# Designing a minibinder against the thioesterase YigI

How can a small protein hold on to a surface that mixes exposed strand backbone, nonpolar patches and charged side chains? The backbone needs hydrogen-bond partners, the nonpolar patches need side chains of matching shape, and the charges need water or polar neighbors. This is the problem posed by a site on YigI, a bacterial medium/long-chain acyl-CoA thioesterase.

Target sequence: MQTENPDFRRKVQEIFDRAAFIEDVGISVSGIGVGWCETTLAVMPKHLQQNDYVHAGVLATMADHTAGGAAASVVKEDQVVLSVEFKINLLRPAIGELLRCKANLLKAGRTLIVAESEVFARAGAQEKLVAKATVTLAVVNR

Starting binder, 85 residues: GREVPVPLLVPAGTSKEDAMRIAENVARELKEHGAEEVKIPIVPMKYEDKEGEDYTPTEEEEKEMFERQLKKLERLKKRLEEERR

The two are predicted to dock like this:
């Protein structure tokens, strides 16, 4: 995977810093490379659904935005990425104090990017895969 | 009471002693603002250069990283106070 933006780490960080919703949810960047992005989330009561599992919307938000980070690492400085569609499979009840999401690009086309996000929940010493998403993003010139 | 994890994101070269000292200060401060149990997992930040090799942040980049974490900590403290009722 290659990038034409030597400042790609700043570009990736910026899509998190400028997203008020992502900041409000509490998602932080913990890793950046060309074609991948990693994030974390400390689980708080506001993230829980009625049975005290992490709400599917939180998992979807994390998977989608982290995929956006991975895609941002390979586009030009004057380009942005927009999610077109995604599908998420909720594989296990999300239980734990910390979520981790790793997104990797599967294909980086000139106008469309396909990414895969995996969300893990950590409870104590155990970490389990709880969700997996495929995200299609459009590359848009500003 | 439920444990509230607060990840501490550190540059990959940070010593265990320094990271633990920072984590202890954060935990103490959160407890002063209403947290019952605080867990501070240390999360090493992973950056790569365009060639895929490990990248060490500059001093300015490290300051920005800590400033972002401080802003998140301040918002967390405000939410803990609001949830005390």
């Amino acid at each position: 995977m290659q990038t034409e933006n030597p400042d790609f780490r700043r570009k990736v960080q910026e899509i998190f810093d400028r997203a008020a919703f992502i900041e409000d949810v509490g998602i932080s960047v913990s890793g950046i490379g060309v074609g991948w992005c990693e994030t974390t989330l400390a689980v708080m009561p506001k993230h829980l659904q009625q049975n005290d599992y992490v709400h599917a919307g939180v998992l979807a938000t994390m998977a989608d935005h982290t995929a956006g980070g991975a895609a941002a690492s390979v586009v030009k400085e004057d380009q942005v990425v927009l999610s077109v569609e995604f599908k998420i499979n909720l594989l296990r009840p999300a239980i734990g104090e910390l979520l981790r999401c790793k997104a990797n690009l599967l294909k980086a086309g000139r106008t469309l990017i396909v990414a895969e996000s995996e969300v893990f929940a950590r409870a104590g010493a155990q970490e389990k895969l709880v969700a997996k998403a495929t995200v299609t993003l459009a590359v848009v010139n500003r | 009471g439920r444990e509230v994890p607060v990840p501490l994101l550190v540059p990959a070269g940070t010593s265990k002693e320094d990271a633990m000292r920072i984590a202890e200060n954060v935990a103490r401060e959160l407890k002063e603002h209403g947290a019952e149990e605080v867990k501070i997992p240390i999360v090493p930040m992973k950056y790569e250069d365009k060639e895929g090799e490990d990248y060490t942040p500059t001093e300015e980049e490290e300051k920005e990283m800590f400033e972002r974490q401080l802003k998140k900590l301040e918002r967390l403290k405000k939410r803990l106070e609001e949830e005390r009722r």

All structures and outcomes here are computed, so every statement about binding is a prediction and not a measurement.

In the starting model, the binder's third strand pairs with the target backbone at S30 and I32. Its first strand lies by target A42, E97 and L98, and its second helix forms salt bridges with target D17 and E23. Each variant is made from, and compared with, the best design so far, called the template. Mutations always refer to the binder.

## 1. P41I

Binder P41, in the second strand, only grazes target L98 and R122. What happens with isoleucine here?

Result: Predicted binding is improved, and P41I enters the template. I41 rests against target E97 and L98, although binder K46 loses its salt bridge to target E38. Isoleucine suits strands, and its longer nonpolar side chain probably reaches surface that proline cannot cover.

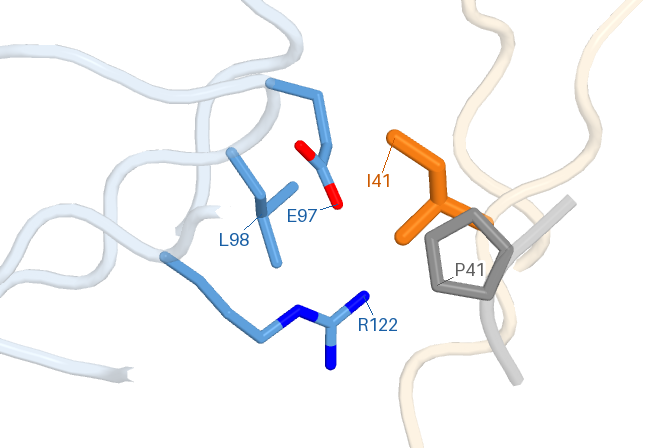
P41I near target E97, L98 and R122, with the old side chain gray, the new one orange and target residues blue. Dashes in these pictures mark polar contacts in a single prediction; some don't hold up in repeat predictions, and the text doesn't count them.

## 2. Y47H and R68Y

Binder Y47, in the third strand, lies against target R9 and I32. Binder R68, in the second helix, touches target Q13 and forms a salt bridge with D17. How do histidine and tyrosine fare in their places?

Result: The pair is strongly disfavored by the calculation. H47 hydrogen-bonds to target E38 and the S30 backbone, and Y68 to target D17. However, the pose shifts, and binder K46 loses its backbone hydrogen bonds to target S30 and I32. The new contacts apparently cannot repay the disrupted strand pairing, though neither mutation can be blamed alone.

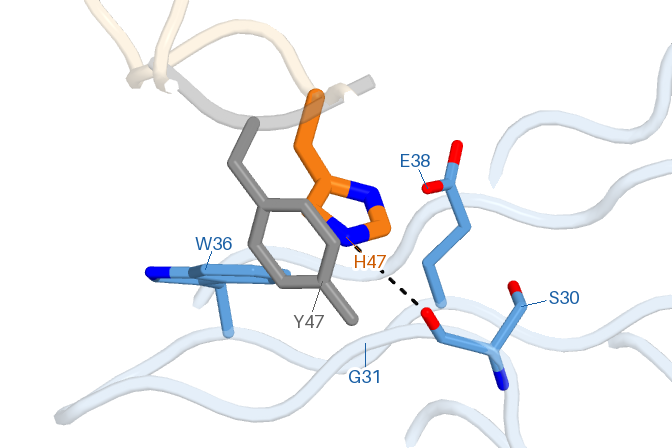
Y47H near target S30, G31, W36 and E38, with the old binder laid onto the new pose.

## 3. P5M

In the template, binder P5 in the first strand touches target M44. What does a long, flexible methionine do here?

Result: This variant is predicted to bind worse. M5 contacts target E97 instead of M44, and may be too long to settle where proline sits. The template keeps P5.

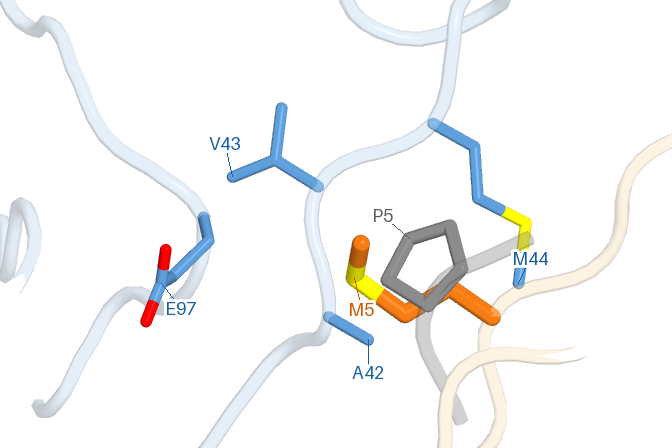
P5M near target A42, V43, M44 and E97.

## 4. P5A

The same proline, next to target M44, now becomes alanine. How does a lone methyl group compare?

Result: The mutation is expected to help and is carried forward. A5 sits against target A42, while binder K39 loses a salt bridge to target E97. Given the methionine outcome, a small side chain seems to let this strand fit more closely.

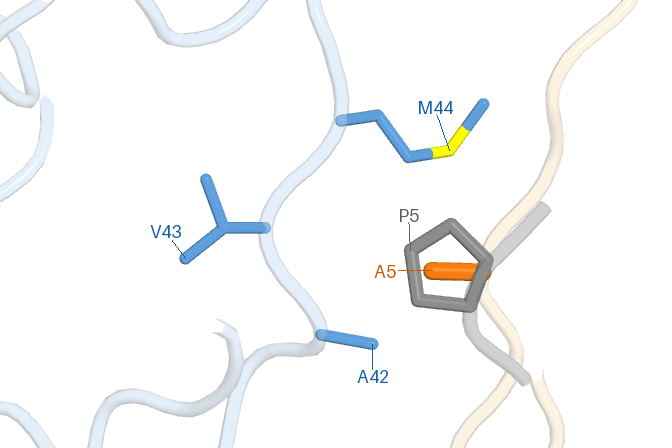
P5A near target A42, V43 and M44.

## 5. P7T and K39R

Binder P7, in the first strand, contacts target A42, while binder K39, in the second, has no lasting partner on the target. What follows from threonine and arginine together?

Result: The calculation favors the pair, and both join the template. T7 lightly brushes target S28, T40, L41, A42 and L98. R39 hydrogen-bonds to the backbone of target V43, and binder M45 gains contact with target I32. Threonine's preference for strands or arginine's new bond could contribute, but this variant cannot separate them.

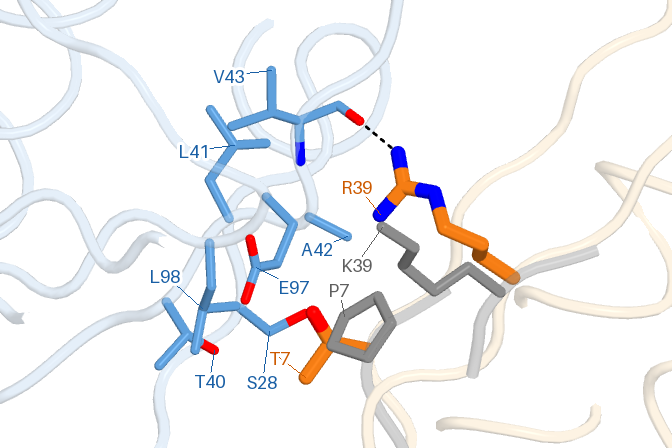
P7T and K39R near target S28, T40, L41, A42, V43, E97 and L98.

## 6. Y55H and R68Q

Binder Y55, in a loop, leans on target R9. Binder R68 hydrogen-bonds to target Q13 and pairs with D17. What is the effect of a smaller ring at one position and a neutral amide at the other?

Result: Predicted binding is sharply reduced, so neither is kept. H55 has no persistent target contact, and Q68 touches Q13 without the hydrogen bond or salt bridge. Binder M45 also loses target V29, S30 and I32. Any of these losses could matter.

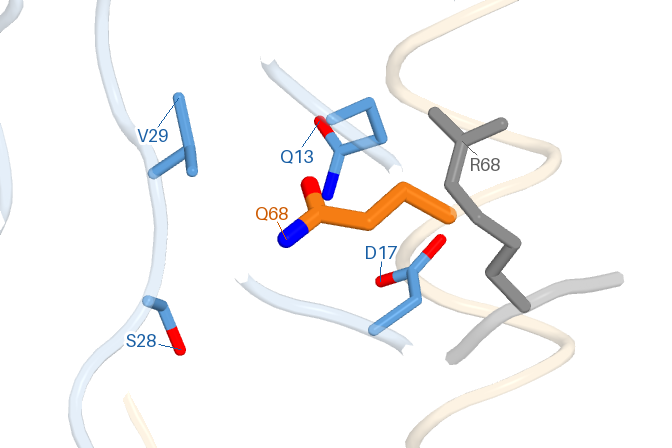
R68Q near target Q13, D17, S28 and V29.

## 7. Y55Q

This time binder Y55, the neighbor of target R9, changes alone. How does glutamine compare with tyrosine?

Result: It is predicted to be very damaging, and Y55 stays. Q55 hydrogen-bonds to R9, and binder E61 gains a salt bridge with the same arginine. Tyrosine's broad ring probably gives R9 a surface to lie on that these polar contacts cannot replace, which also fits the histidine variant.

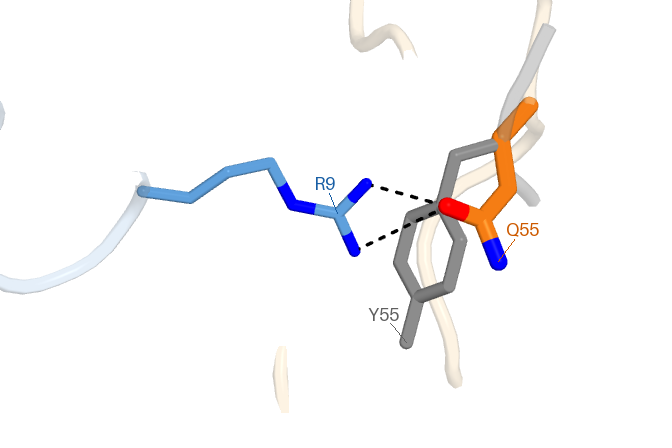
Y55Q near target R9.

## 8. E3V

Binder E3, early in the first strand, touches target P45. Does it matter if this acid becomes a nonpolar valine?

Result: Predicted binding is essentially unchanged, and the template keeps E3. V3 touches P45 too, suggesting that the contact does not depend on charge.

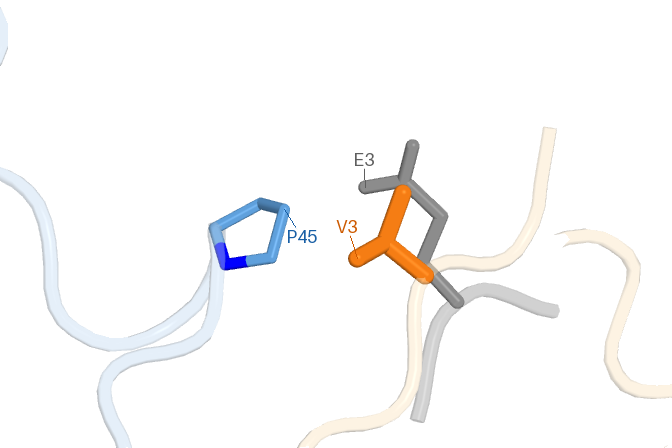
E3V near target P45.

## 9. D49E

Binder D49, in the loop after the third strand, has only glancing contact with target F8, R9 and V34. What does one extra methylene group do?

Result: The variant is predicted to bind far worse and is dropped. E49 grazes the same residues, so the contacts do not explain the outcome. Aspartate often stabilizes turns by bonding to nearby backbone, a possible but unconfirmed role here.

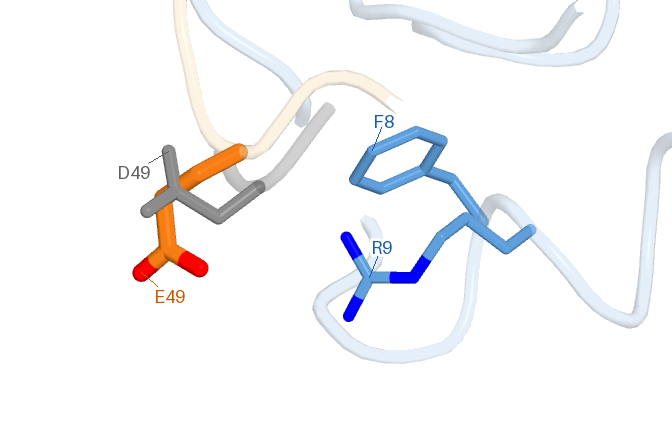
D49E near target F8 and R9.

## 10. E3M

Binder E3 still lies against target P45. What about the longer reach of methionine?

Result: It is predicted to be tolerated, without a gain, so E3 remains. M3 keeps the P45 contact. Elsewhere, binder R39 gains target E97 and binder M45 loses target I32. Position 3 seems indifferent among the side chains tried.

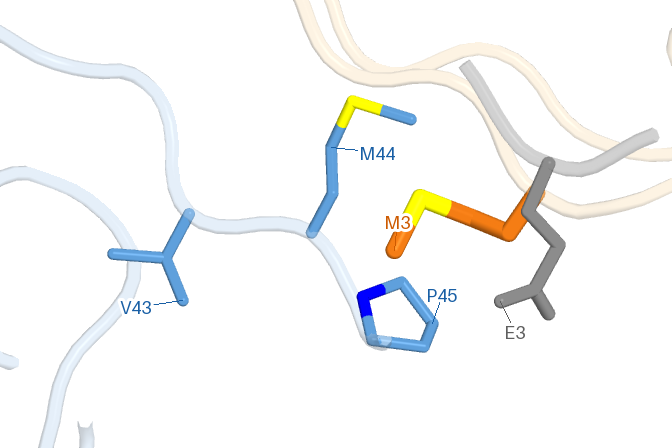
E3M near target V43, M44 and P45.

## 11. E61F

Binder E61, in the second helix, sits just within reach of target R9. How does an aromatic ring fare here?

Result: This mutation is expected to hurt and is not kept. F61 finds no stable target contact, and binder M45 loses target I32, though binder R68 adds packing against target D17. The swap plausibly gives up a charge attraction to R9 while leaving the ring without a partner.

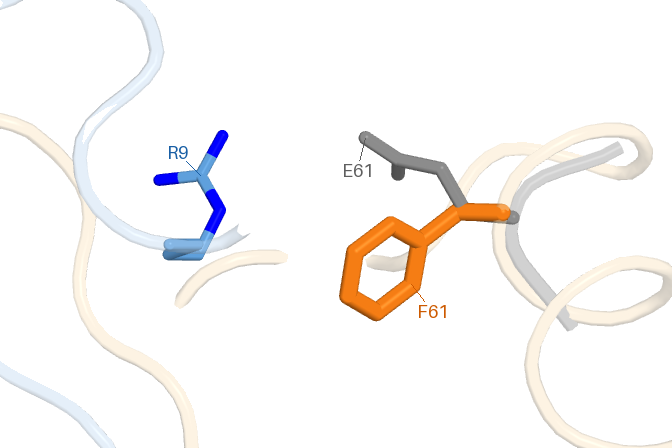
E61F near target R9.

## 12. A5I

Binder A5 now nestles against target A42 and M44. What happens when it grows into isoleucine?

Result: The calculation disfavors it, and A5 stays. I5 touches target A42 and E97 but not M44. Binder R39 trades its bond to target V43 for a salt bridge with E97, and binder I41 loses target A42. As with methionine, extra bulk appears to disturb the fit.

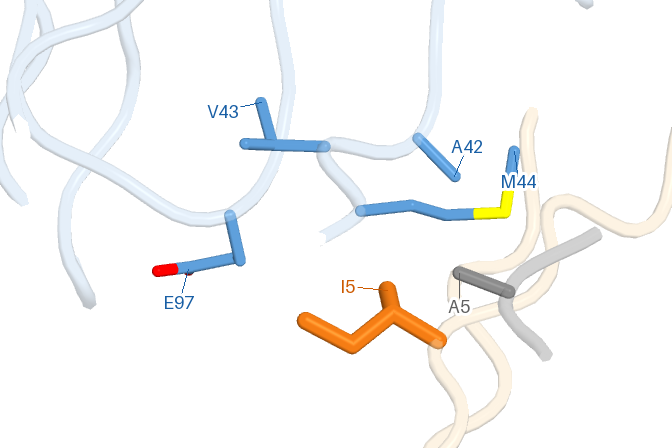
A5I near target A42, V43, M44 and E97.

## 13. T7F

Binder T7 makes light contact with target S28, T40, L41, A42 and L98. How does phenylalanine do among these neighbors?

Result: Predicted binding is greatly reduced, so the template retains T7. F7 presses against target L41 and A42, but binder A5 loses target A42 and binder I41 loses target E97. The ring may act as a wedge, making its own contacts at its neighbors' expense.

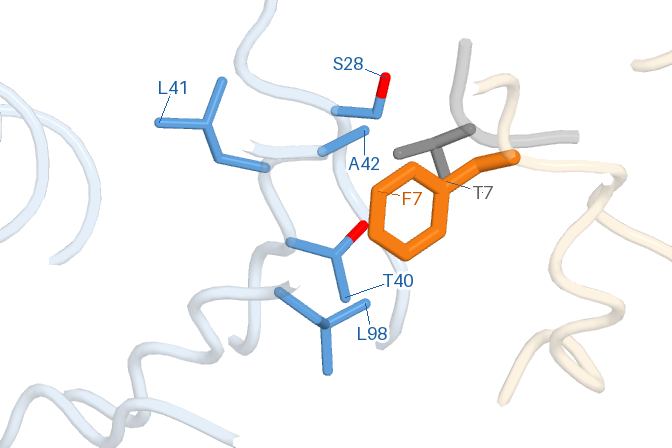
T7F near target S28, T40, L41, A42 and L98.

## 14. L9I

Binder L9, also in the first strand, rests on target S30. What comes of moving its branch point closer to the backbone?

Result: Isoleucine is predicted to be advantageous and joins the template. I9 lies against target S28, and binder T7 now sits firmly against target L41. With size unchanged, the likely explanation is shape, or the preference of beta-branched residues for strands.

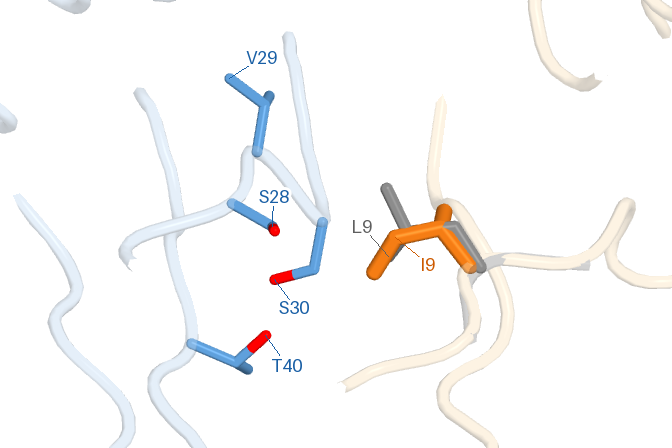
L9I near target S28, V29, S30 and T40.

## 15. K50A

Binder K50, in a loop, stretches along target T3 and F8. What if it is trimmed to alanine?

Result: Predicted binding stays about the same, and K50 is retained. A50 only skims target T3, F8 and V34, so the lysine's contacts seem to contribute little.

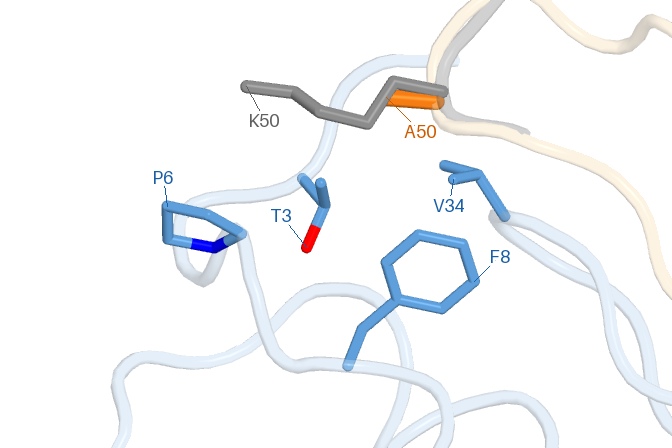
K50A near target T3, P6, F8 and V34.

## 16. R39K

Binder R39 hydrogen-bonds to the backbone of target V43. What does a return to lysine do?

Result: The calculation shows no clear preference, and R39 stays. K39 lacks that bond and just brushes target E97. This suggests that P7T supplied most of the gain in variant 5, although the template has since acquired I9.

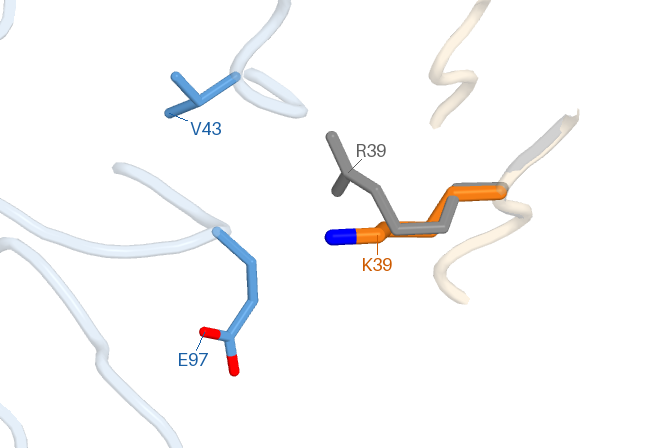
R39K near target V43 and E97.

## 17. Y47S

Binder Y47 lies against target R9 and I32. What happens when serine takes the place of its ring?

Result: Serine is predicted to be tolerated, with no improvement, so Y47 remains. S47 makes only faint contact with R9 and I32, implying that the ring is dispensable. That casts suspicion on R68Y in variant 2, but histidine made contacts of its own there and cannot be cleared.

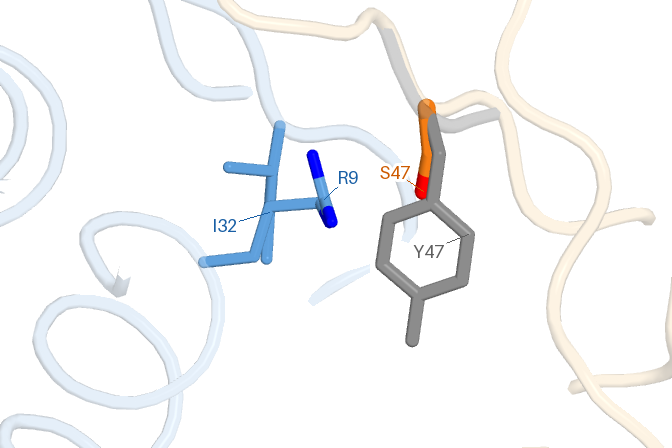
Y47S near target R9 and I32.

## The final design

The best design is variant 14, which carries P5A, P7T, L9I, K39R and P41I. It is predicted to bind far better than the starting binder, and its modeled interface is confident.

Final sequence: GREVAVTLIVPAGTSKEDAMRIAENVARELKEHGAEEVRIIIVPMKYEDKEGEDYTPTEEEEKEMFERQLKKLERLKKRLEEERR

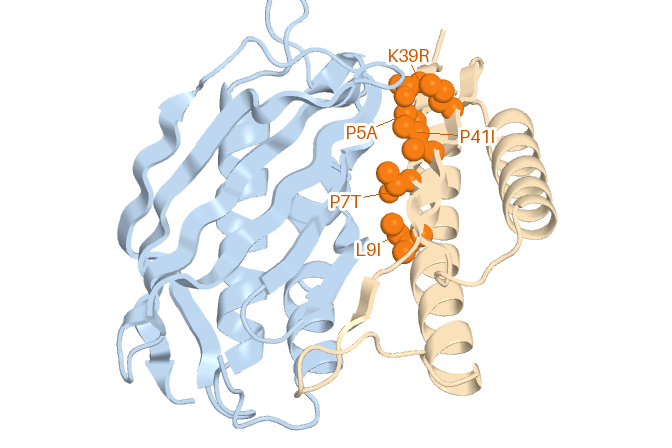
The final complex, with the target pale blue, the binder pale orange and side chains that differ from the start as orange spheres.

## What this target wants from a binder

The predictions favor keeping the strand pairing, in which the backbones of binder K46 and E48 hydrogen-bond to target S30 and I32. Their side chains reach target E38 and W36, respectively, while binder M45 covers target V29 through I32. These binder positions were never mutated, so their side-chain preferences are untested.

Around target S28, A42 and L98, the predictions favor close fit. Binder position 5 does best with a small alanine, and positions 9 and 41 with isoleucine. Position 7 suits a compact threonine, which hydrogen-bonds to target S28 in the final model. Bulk at 5 or 7 is best avoided.

Near target R9, the predictions favor tyrosine at binder position 55, glutamate at 61 and aspartate at 49, where even glutamate is costly. Keeping R68 opposite target D17 is prudent, although it was only changed alongside other mutations. Binder positions 3, 39, 47 and 50 look more forgiving. Above all, the calculations warn against accepting a new contact without checking what is lost to make it.